User: The target is the Ner winged helix-turn-helix DNA-binding domain-containing protein: MDRANCPGWTVTEIKAALESEGWSCRQLSFSRGYASNAVQTALHRPYPLVEKIIAEVIGVSAFEIWPERYGKDGKPNRKAGRRSNKRSV

The starting nanobody, numbered sequentially along its chain, is: EVQLVESGGGLVQTGDSLRLSCAASGSISSINSMAWFRQAPGKQRELVARVNSGGNIYYADFAKVRFTISRDTAKQTVYLQMSSLRPEDTAVYYCAVRESRTLYWGQGTQVTVSS

The two are predicted to dock like this:
């Protein structure tokens, strides 16, 4: 199978991978100094800083987990969540 | 597909040692982590220990002192050395291997520790 055609990960797949690394969503959030729901939030909405943490723990890129949340430059998409307006002036 | 072959379980006495082995075979391009879980009767499955591709190791609190996980990368094999066994360590021990998003499970091996 060509990796370029793989869909992003499901919430279930991400949680199972975290569990296999020894983490619950709450425990990982606290271990990195975030509110208890930070990892859970990142599973459902764009949250680039926490997505990077999850990807590091799982051992794959955040783009591989959430291809829809990232652009071709590897940076978070404005369409995938929190919007940032470009300054036109 | 990946197959996991576990061995080393059995019936032992309190204070004894056992070494569990799990060999991964089949089409694996890259292993992210290898782990041991256990499940005692009437309890939920729990992580015992995990080693990832970078060699980083995690132990559950109950395992930190008495158990040692190790890996032979060339053989794609993970070991669990269990020492000073207690009756509360009685459980089915499962090997788990993760490749990317896929988590593979062995059939389990019974460890029974008599008082």
């Amino acid at each position: 199978m060509d990796r370029a055609n793989c869909p992003g990960w499901t919430v279930t797949e991400i949680k199972a991978a975290l569990e296999s690394e020894g983490w619950s969503c709450r425990q990982l959030s606290f271990s990195r100094g975030y509110a208890s729901n930070a990892v859970q939030t990142a599973l459902h909405r764009p949250y680039p800083l926490v997505e990077k943490i999850i990807a590091e723990v799982i051992g794959v890129s955040a783009f591989e987990i959430w291809p829809e949340r990232y652009g071709k430059d590897g940076k978070p998409n404005r369409k995938a969540g929190r919007r940032s307006n470009k300054r036109s002036v | 597909e990946v197959q996991l072959v576990e061995s080393g379980g059995g019936l032992v006495q309190t204070g004894d040692s056992l070494r569990l082995s799990c060999a991964a075979s089949g089409s694996i391009s890259s292993i992210n982590s290898m782990a041991w879980f256990r499940q005692a009767p009437g309890k939920q499955r729990e992580l015992v220990a995990r080693v990832n591709s970078g060699g980083n190791i995690y132990y559950a609190d109950f395992a930190k002192v008495r158990f040692t996980i190790s890996r032979d990368t060339a053989k794609q094999t993970v070991y669990l050395q269990m020492s000073s066994l207690r009756p509360e360590d009685t459980a089915v021990y499962y090997c788990a291997v993760r490749e990317s998003r896929t988590l593979y499970w062995g059939q389990g091996t019974q460890v029974t520790v008599s008082s």

Advisor: All structures and binding effects here come from computational prediction, not measurement.

User: What does R98W do to the nanobody?

Advisor: It is expected to reduce affinity sharply. In the parent, the best design so far, R98 in CDR3 forms a salt bridge with target E21, hydrogen-bonds to S20 and the I58 backbone, and rests against A17 and I58. Tryptophan is bulky and uncharged, so it probably cannot reproduce that network, and the candidate has no reliable binding pose.

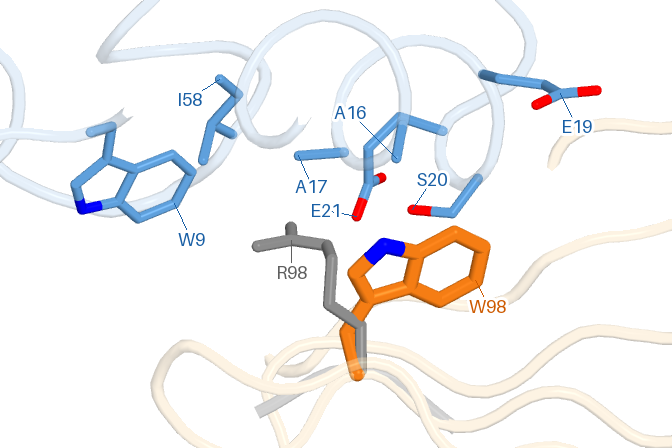
R98W overlaid on the parent's pose near target A17, S20, E21 and I58, with the old side chain gray, the new one orange and target residues blue. These views use one predicted model apiece and draw its polar contacts as dashes; only those that persist from model to model count as bonds in the text.

User: What about R101K, also in CDR3?

Advisor: A large reduction in affinity is expected. Binder R101 pairs with target E13, lies against W9 and E13, and hydrogen-bonds to the backbone of loop residues P7 and G8. Lysine keeps the charge, yet no convincing complex emerges. Arginine's broad, flat guanidinium group may be needed to reach these partners together.

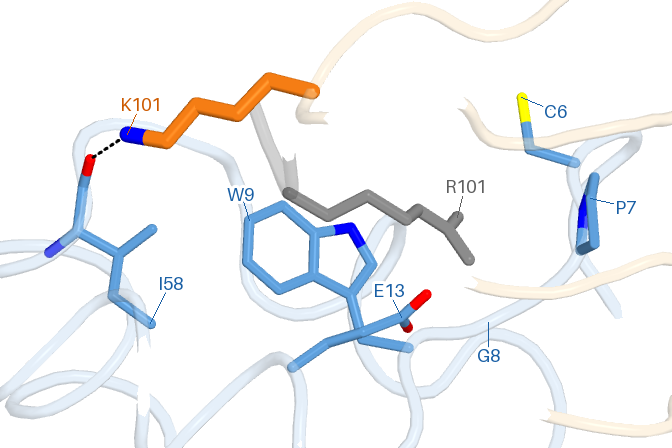
R101K beside target P7, G8, W9 and E13.

User: How does N32F in CDR1 fare?

Advisor: This mutation is expected to reduce affinity greatly. Binder N32 only grazes target I58, G59 and V60, and with phenylalanine the pose becomes uncertain. Those light contacts explain little, though there may be no room for a ring.

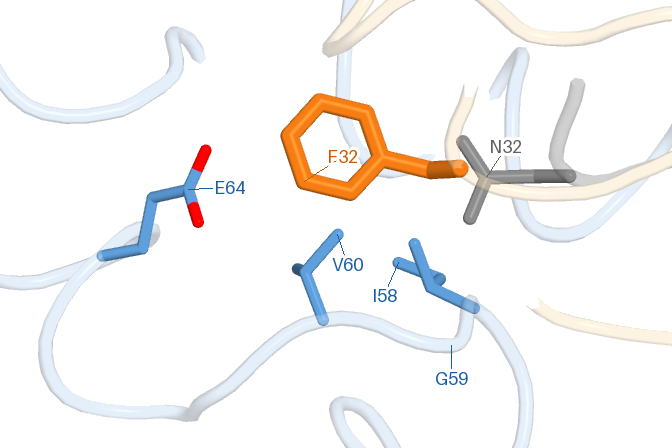
N32F near target I58, G59 and V60.

User: And a smaller hydrophobic residue, N32V?

Advisor: Affinity is again expected to fall steeply. Valine replaces the same faint contact with target I58, G59 and V60, and the placement is unreliable. Ring size cannot be the whole story, so perhaps branching close to the backbone also suits this loop poorly.

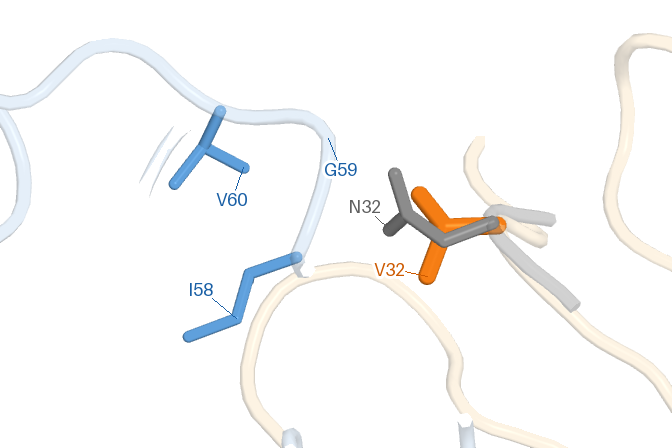
N32V overlaid on the parent's pose near target I58, G59 and V60.

User: What happens with S33N next door?

Advisor: The expected result is much lower affinity. Binder S33 hydrogen-bonds to target E21. Asparagine can donate hydrogen bonds too, but the candidate finds no clear pose, suggesting that serine's short reach matters this close to the target's helix.

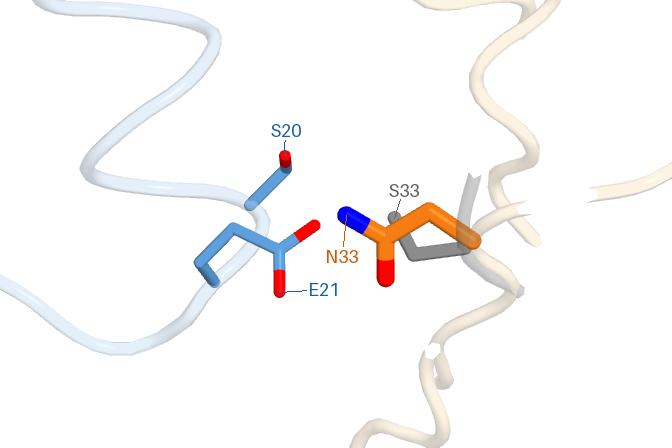
S33N overlaid on the parent's pose beside target S20 and E21.

User: How about A35L in CDR1?

Advisor: It is expected to reduce affinity, though less drastically than the preceding mutations. Binder A35 just brushes target S20. Leucine leaves the docking uncertain, possibly because it crowds that helix or the nanobody's own neighboring side chains.

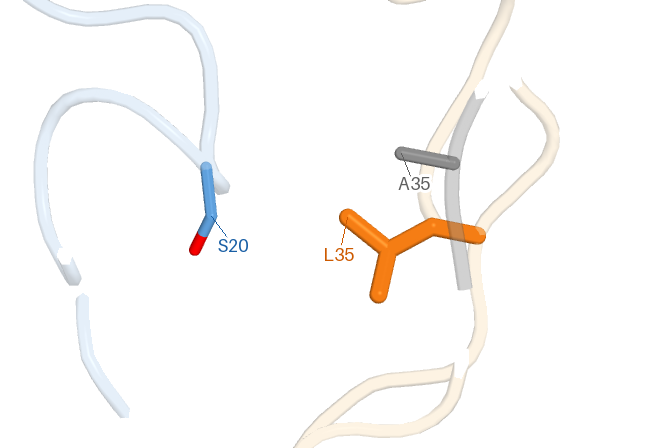
A35L near target S20.

User: What does reversing a charge with R98E do?

Advisor: It is expected to reduce affinity severely. The binder's salt bridge to target E21 would become a meeting of like charges, and glutamate cannot donate a hydrogen bond to the I58 backbone. No dependable pose is predicted.

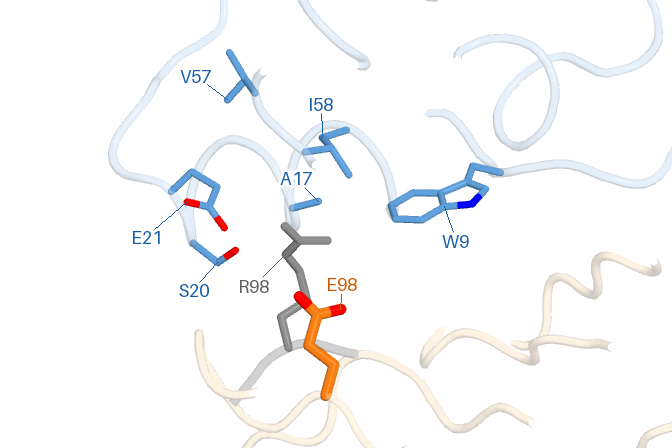
R98E among target A17, S20, E21 and I58.

User: And keeping the charge with R98K?

Advisor: Here too, a large loss of affinity is expected, with no well-defined complex. Lysine could in principle pair with target E21, but its compact amino group probably cannot also reach S20 and the I58 backbone as arginine does.

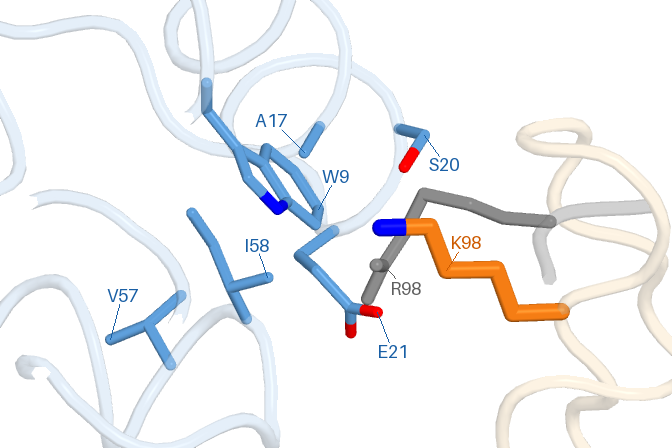
R98K among target A17, S20, E21 and I58.

User: What comes of Y58F+S100R?

Advisor: The pair is expected to enhance affinity, and this candidate becomes the parent. In CDR2, binder F58 sits against target G22 just as tyrosine did. In CDR3, the hydrogen bond from S100 to target E64 becomes a salt bridge from R100. That charge pairing is a plausible source of the gain, but the mutations arrive together, so neither can take the credit alone.

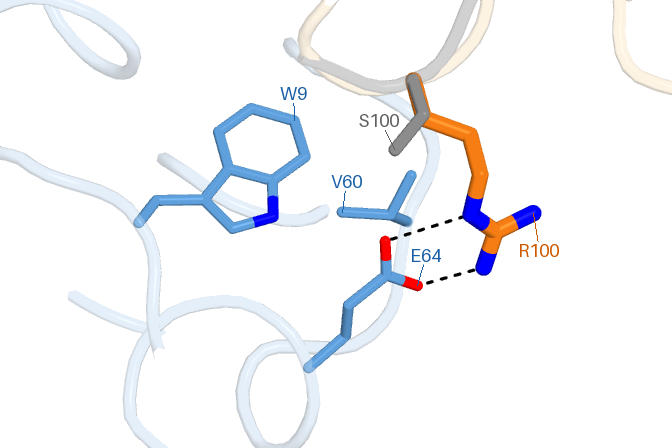
S100R near target W9, V60 and E64.

User: What does S33R do on this parent?

Advisor: Affinity is expected to drop substantially. Arginine might seem a natural partner for target E21, to which binder S33 hydrogen-bonds, but the candidate has no trustworthy pose. As with asparagine, the side chain may simply be too large.

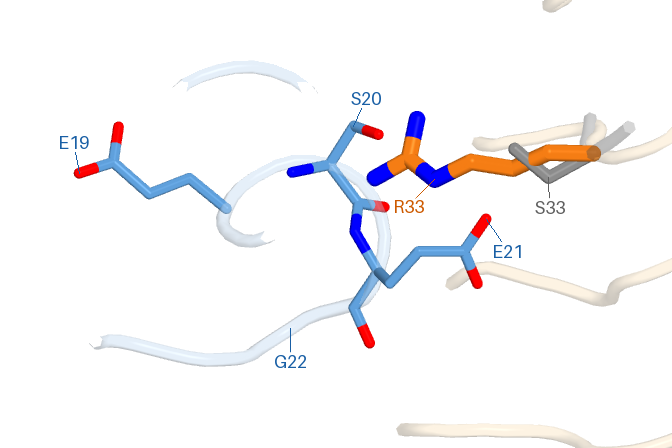
S33R overlaid on the parent's pose near target E19, S20, E21 and G22.

User: And removing a side chain with N32G?

Advisor: This is expected to enhance affinity, and it is carried forward. In the parent, binder N32 hydrogen-bonds to the target's G59 backbone, whereas glycine only skims E21.

The neighbors rearrange as well. Binder S33 trades its side-chain bond to target E21 for one made through its own backbone, and gains bonds to the side chain and backbone of S20. Binder R50 loses its salt bridge and backbone hydrogen bond with target E21. Glycine's small size and flexibility may let CDR1 settle against the helix well enough to outweigh the losses.

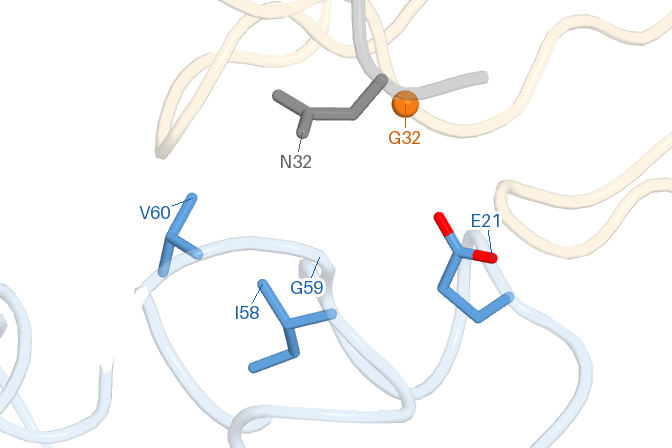
N32G near target E21, I58, G59 and V60.

User: How does R98Y compare with the new parent?

Advisor: A marked reduction in affinity is expected. Binder R98 still links target S20, E21 and the I58 backbone while leaning on A17. Tyrosine offers a hydroxyl but no positive charge, probably a poor substitute, and the binding mode is unresolved.

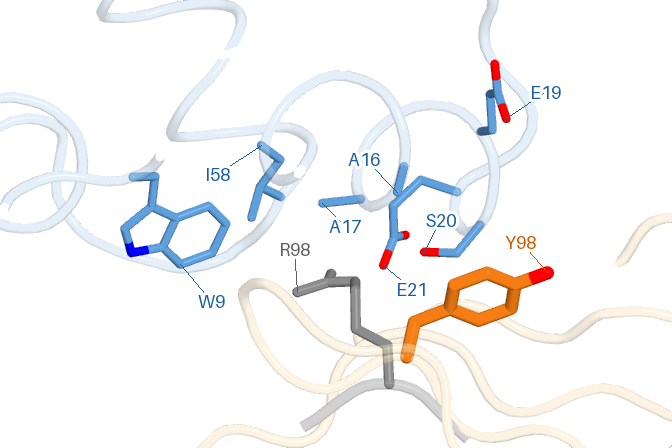
R98Y overlaid on the parent's pose near target A17, S20, E21 and I58.

User: What about R100L?

Advisor: It is expected to reduce affinity strongly. Leucine cannot keep the binder's salt bridge to target E64, and no credible pose results. This suggests the position wants a polar partner for the glutamate, though it does not separate the contributions within Y58F+S100R.

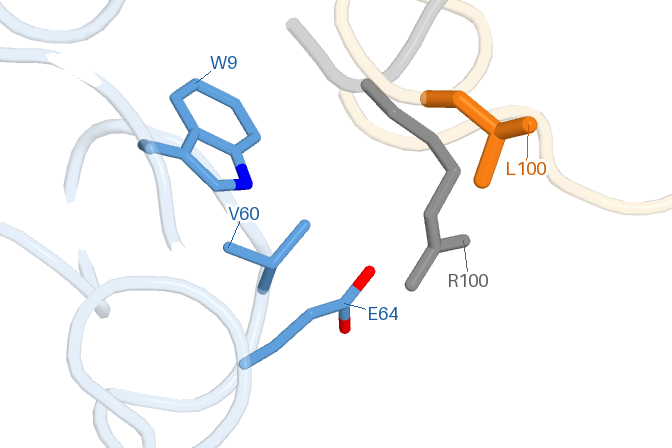
R100L near target W9, V60 and E64.

User: What does R98W do in this background?

Advisor: As in the starting design, affinity is expected to be far lower. The binder gives up arginine's bonds to target S20, E21 and I58, and again cannot be placed reliably. The adopted mutations apparently do not compensate.

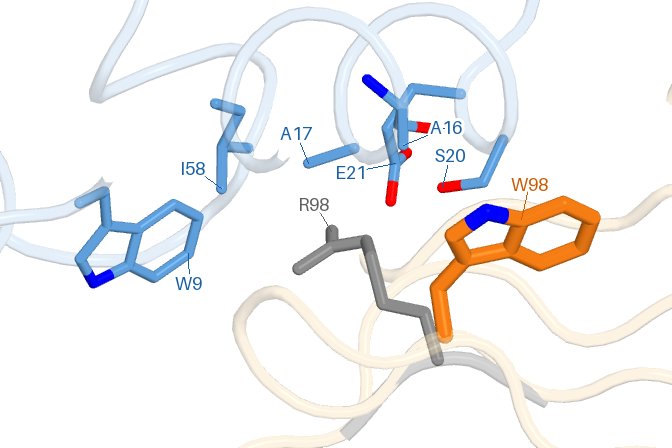
R98W overlaid on the parent's pose near target A17, S20, E21 and I58.

User: What is the effect of S53Q in CDR2?

Advisor: Enhanced affinity is expected, making this the new parent. Binder S53 hydrogen-bonds to target E21 through both side chain and backbone. Glutamine keeps the backbone bond, lies against E21 and G59, and reaches the backbone of target E56 and V57. Binder S30 also gains a hydrogen bond to the target's G59 backbone. The longer amide seems well suited to the exposed carbonyls typical of a helix end.

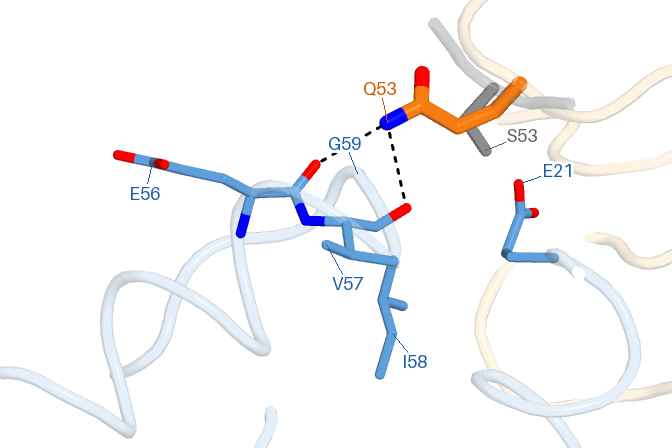
S53Q beside target E21, E56, V57 and G59.

User: How does R101H fare?

Advisor: The mutation is expected to reduce affinity considerably, and it leaves the pose in doubt. Histidine is shorter than arginine and mostly neutral, so it is unlikely to preserve both the salt bridge to target E13 and the bonds to the P7 and G8 backbone.

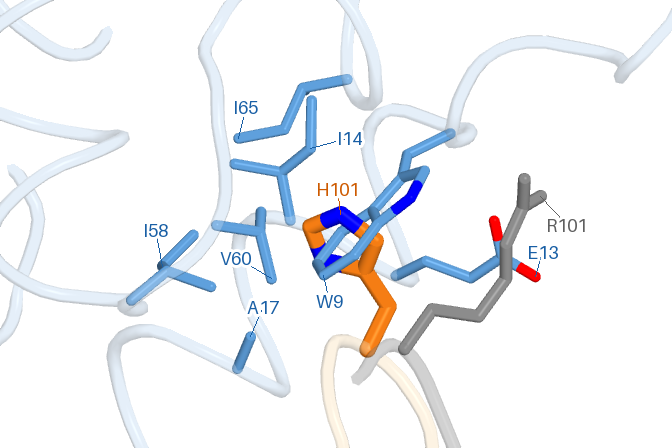
R101H overlaid on the parent's pose near target W9, E13 and A17.

User: And G32P?

Advisor: A steep decline in affinity is expected. Binder G32 has only a glancing contact with target E21, so lost contacts hardly explain why proline yields no settled pose. Its rigid ring may prevent the loop shape that glycine allows.

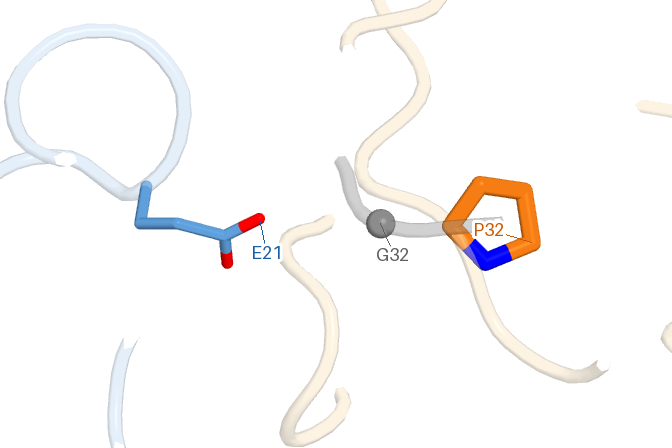
G32P overlaid on the parent's pose near target E21.

User: What does R101I do?

Advisor: It is expected to reduce affinity by a wide margin. Isoleucine could offer a hydrophobic surface to target W9, but its side chain can neither pair with E13 nor hydrogen-bond to P7 and G8. The predicted docking is unreliable.

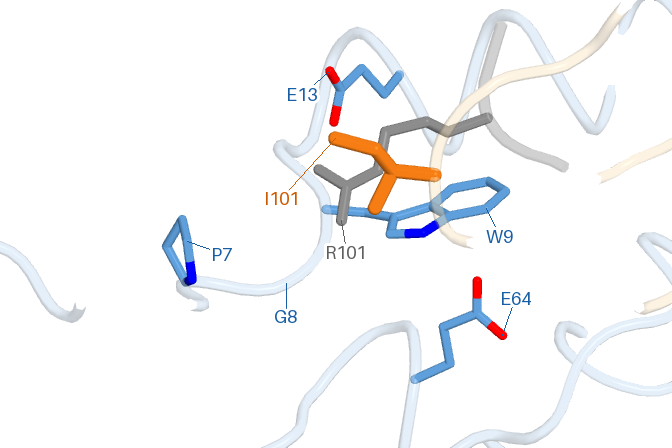
R101I near target P7, G8, W9 and E13.

User: What about R98S?

Advisor: Affinity is expected to be greatly reduced, with no firm pose. Serine is probably too short to span target S20, E21 and I58, and it has no charge. Since small, aromatic, acidic and even lysine replacements all fare badly, the site appears to need arginine's combination of reach, charge and hydrogen bonding.

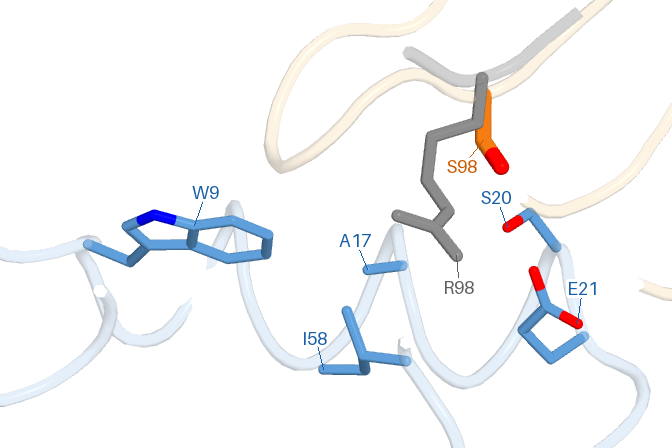
R98S overlaid on the parent's pose near target A17, S20, E21 and I58.

User: Which design is best overall?

Advisor: The one carrying N32G+S53Q+Y58F+S100R. It is expected to enhance affinity greatly over the starting nanobody, although its modelled interface is only moderately confident.

Its sequence is: EVQLVESGGGLVQTGDSLRLSCAASGSISSIGSMAWFRQAPGKQRELVARVNQGGNIFYADFAKVRFTISRDTAKQTVYLQMSSLRPEDTAVYYCAVRERRTLYWGQGTQVTVSS

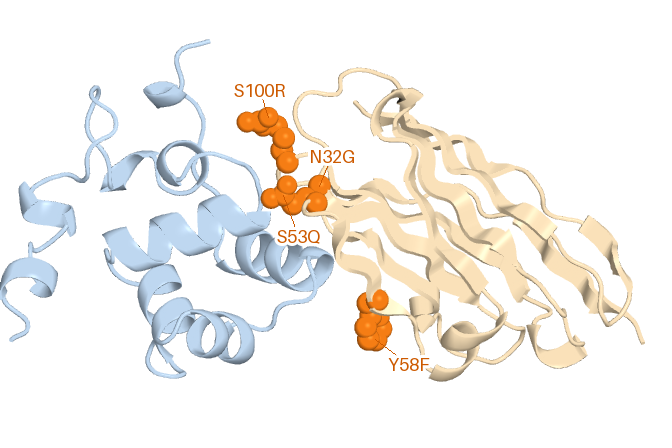
The final complex, with the target pale blue, the binder pale orange and the side chains that differ from the start as orange spheres.

User: What does this target want from a binder?

Advisor: The predictions favor CDR3 arginines facing the target's glutamates: R98 with E21, R100 with E64 and R101 with E13. At binder positions 98 and 101, arginine also bonds to the target's backbone and lies against its surface, and even lysine is disfavored.

Around target S20 and E21, they favor a small, flexible CDR1 with G32 and S33, and alanine over leucine at 35. In CDR2, binder N52 contacts target E21, and Q53 extends to the E56 and V57 backbone, while S30 in CDR1 bonds to the target's G59 backbone. Binder F58 is compatible, but has no demonstrated benefit of its own.

The predictions argue against replacing R98 or R101, putting leucine at 100, enlarging S33, or placing bulky, branched or rigid residues at 32.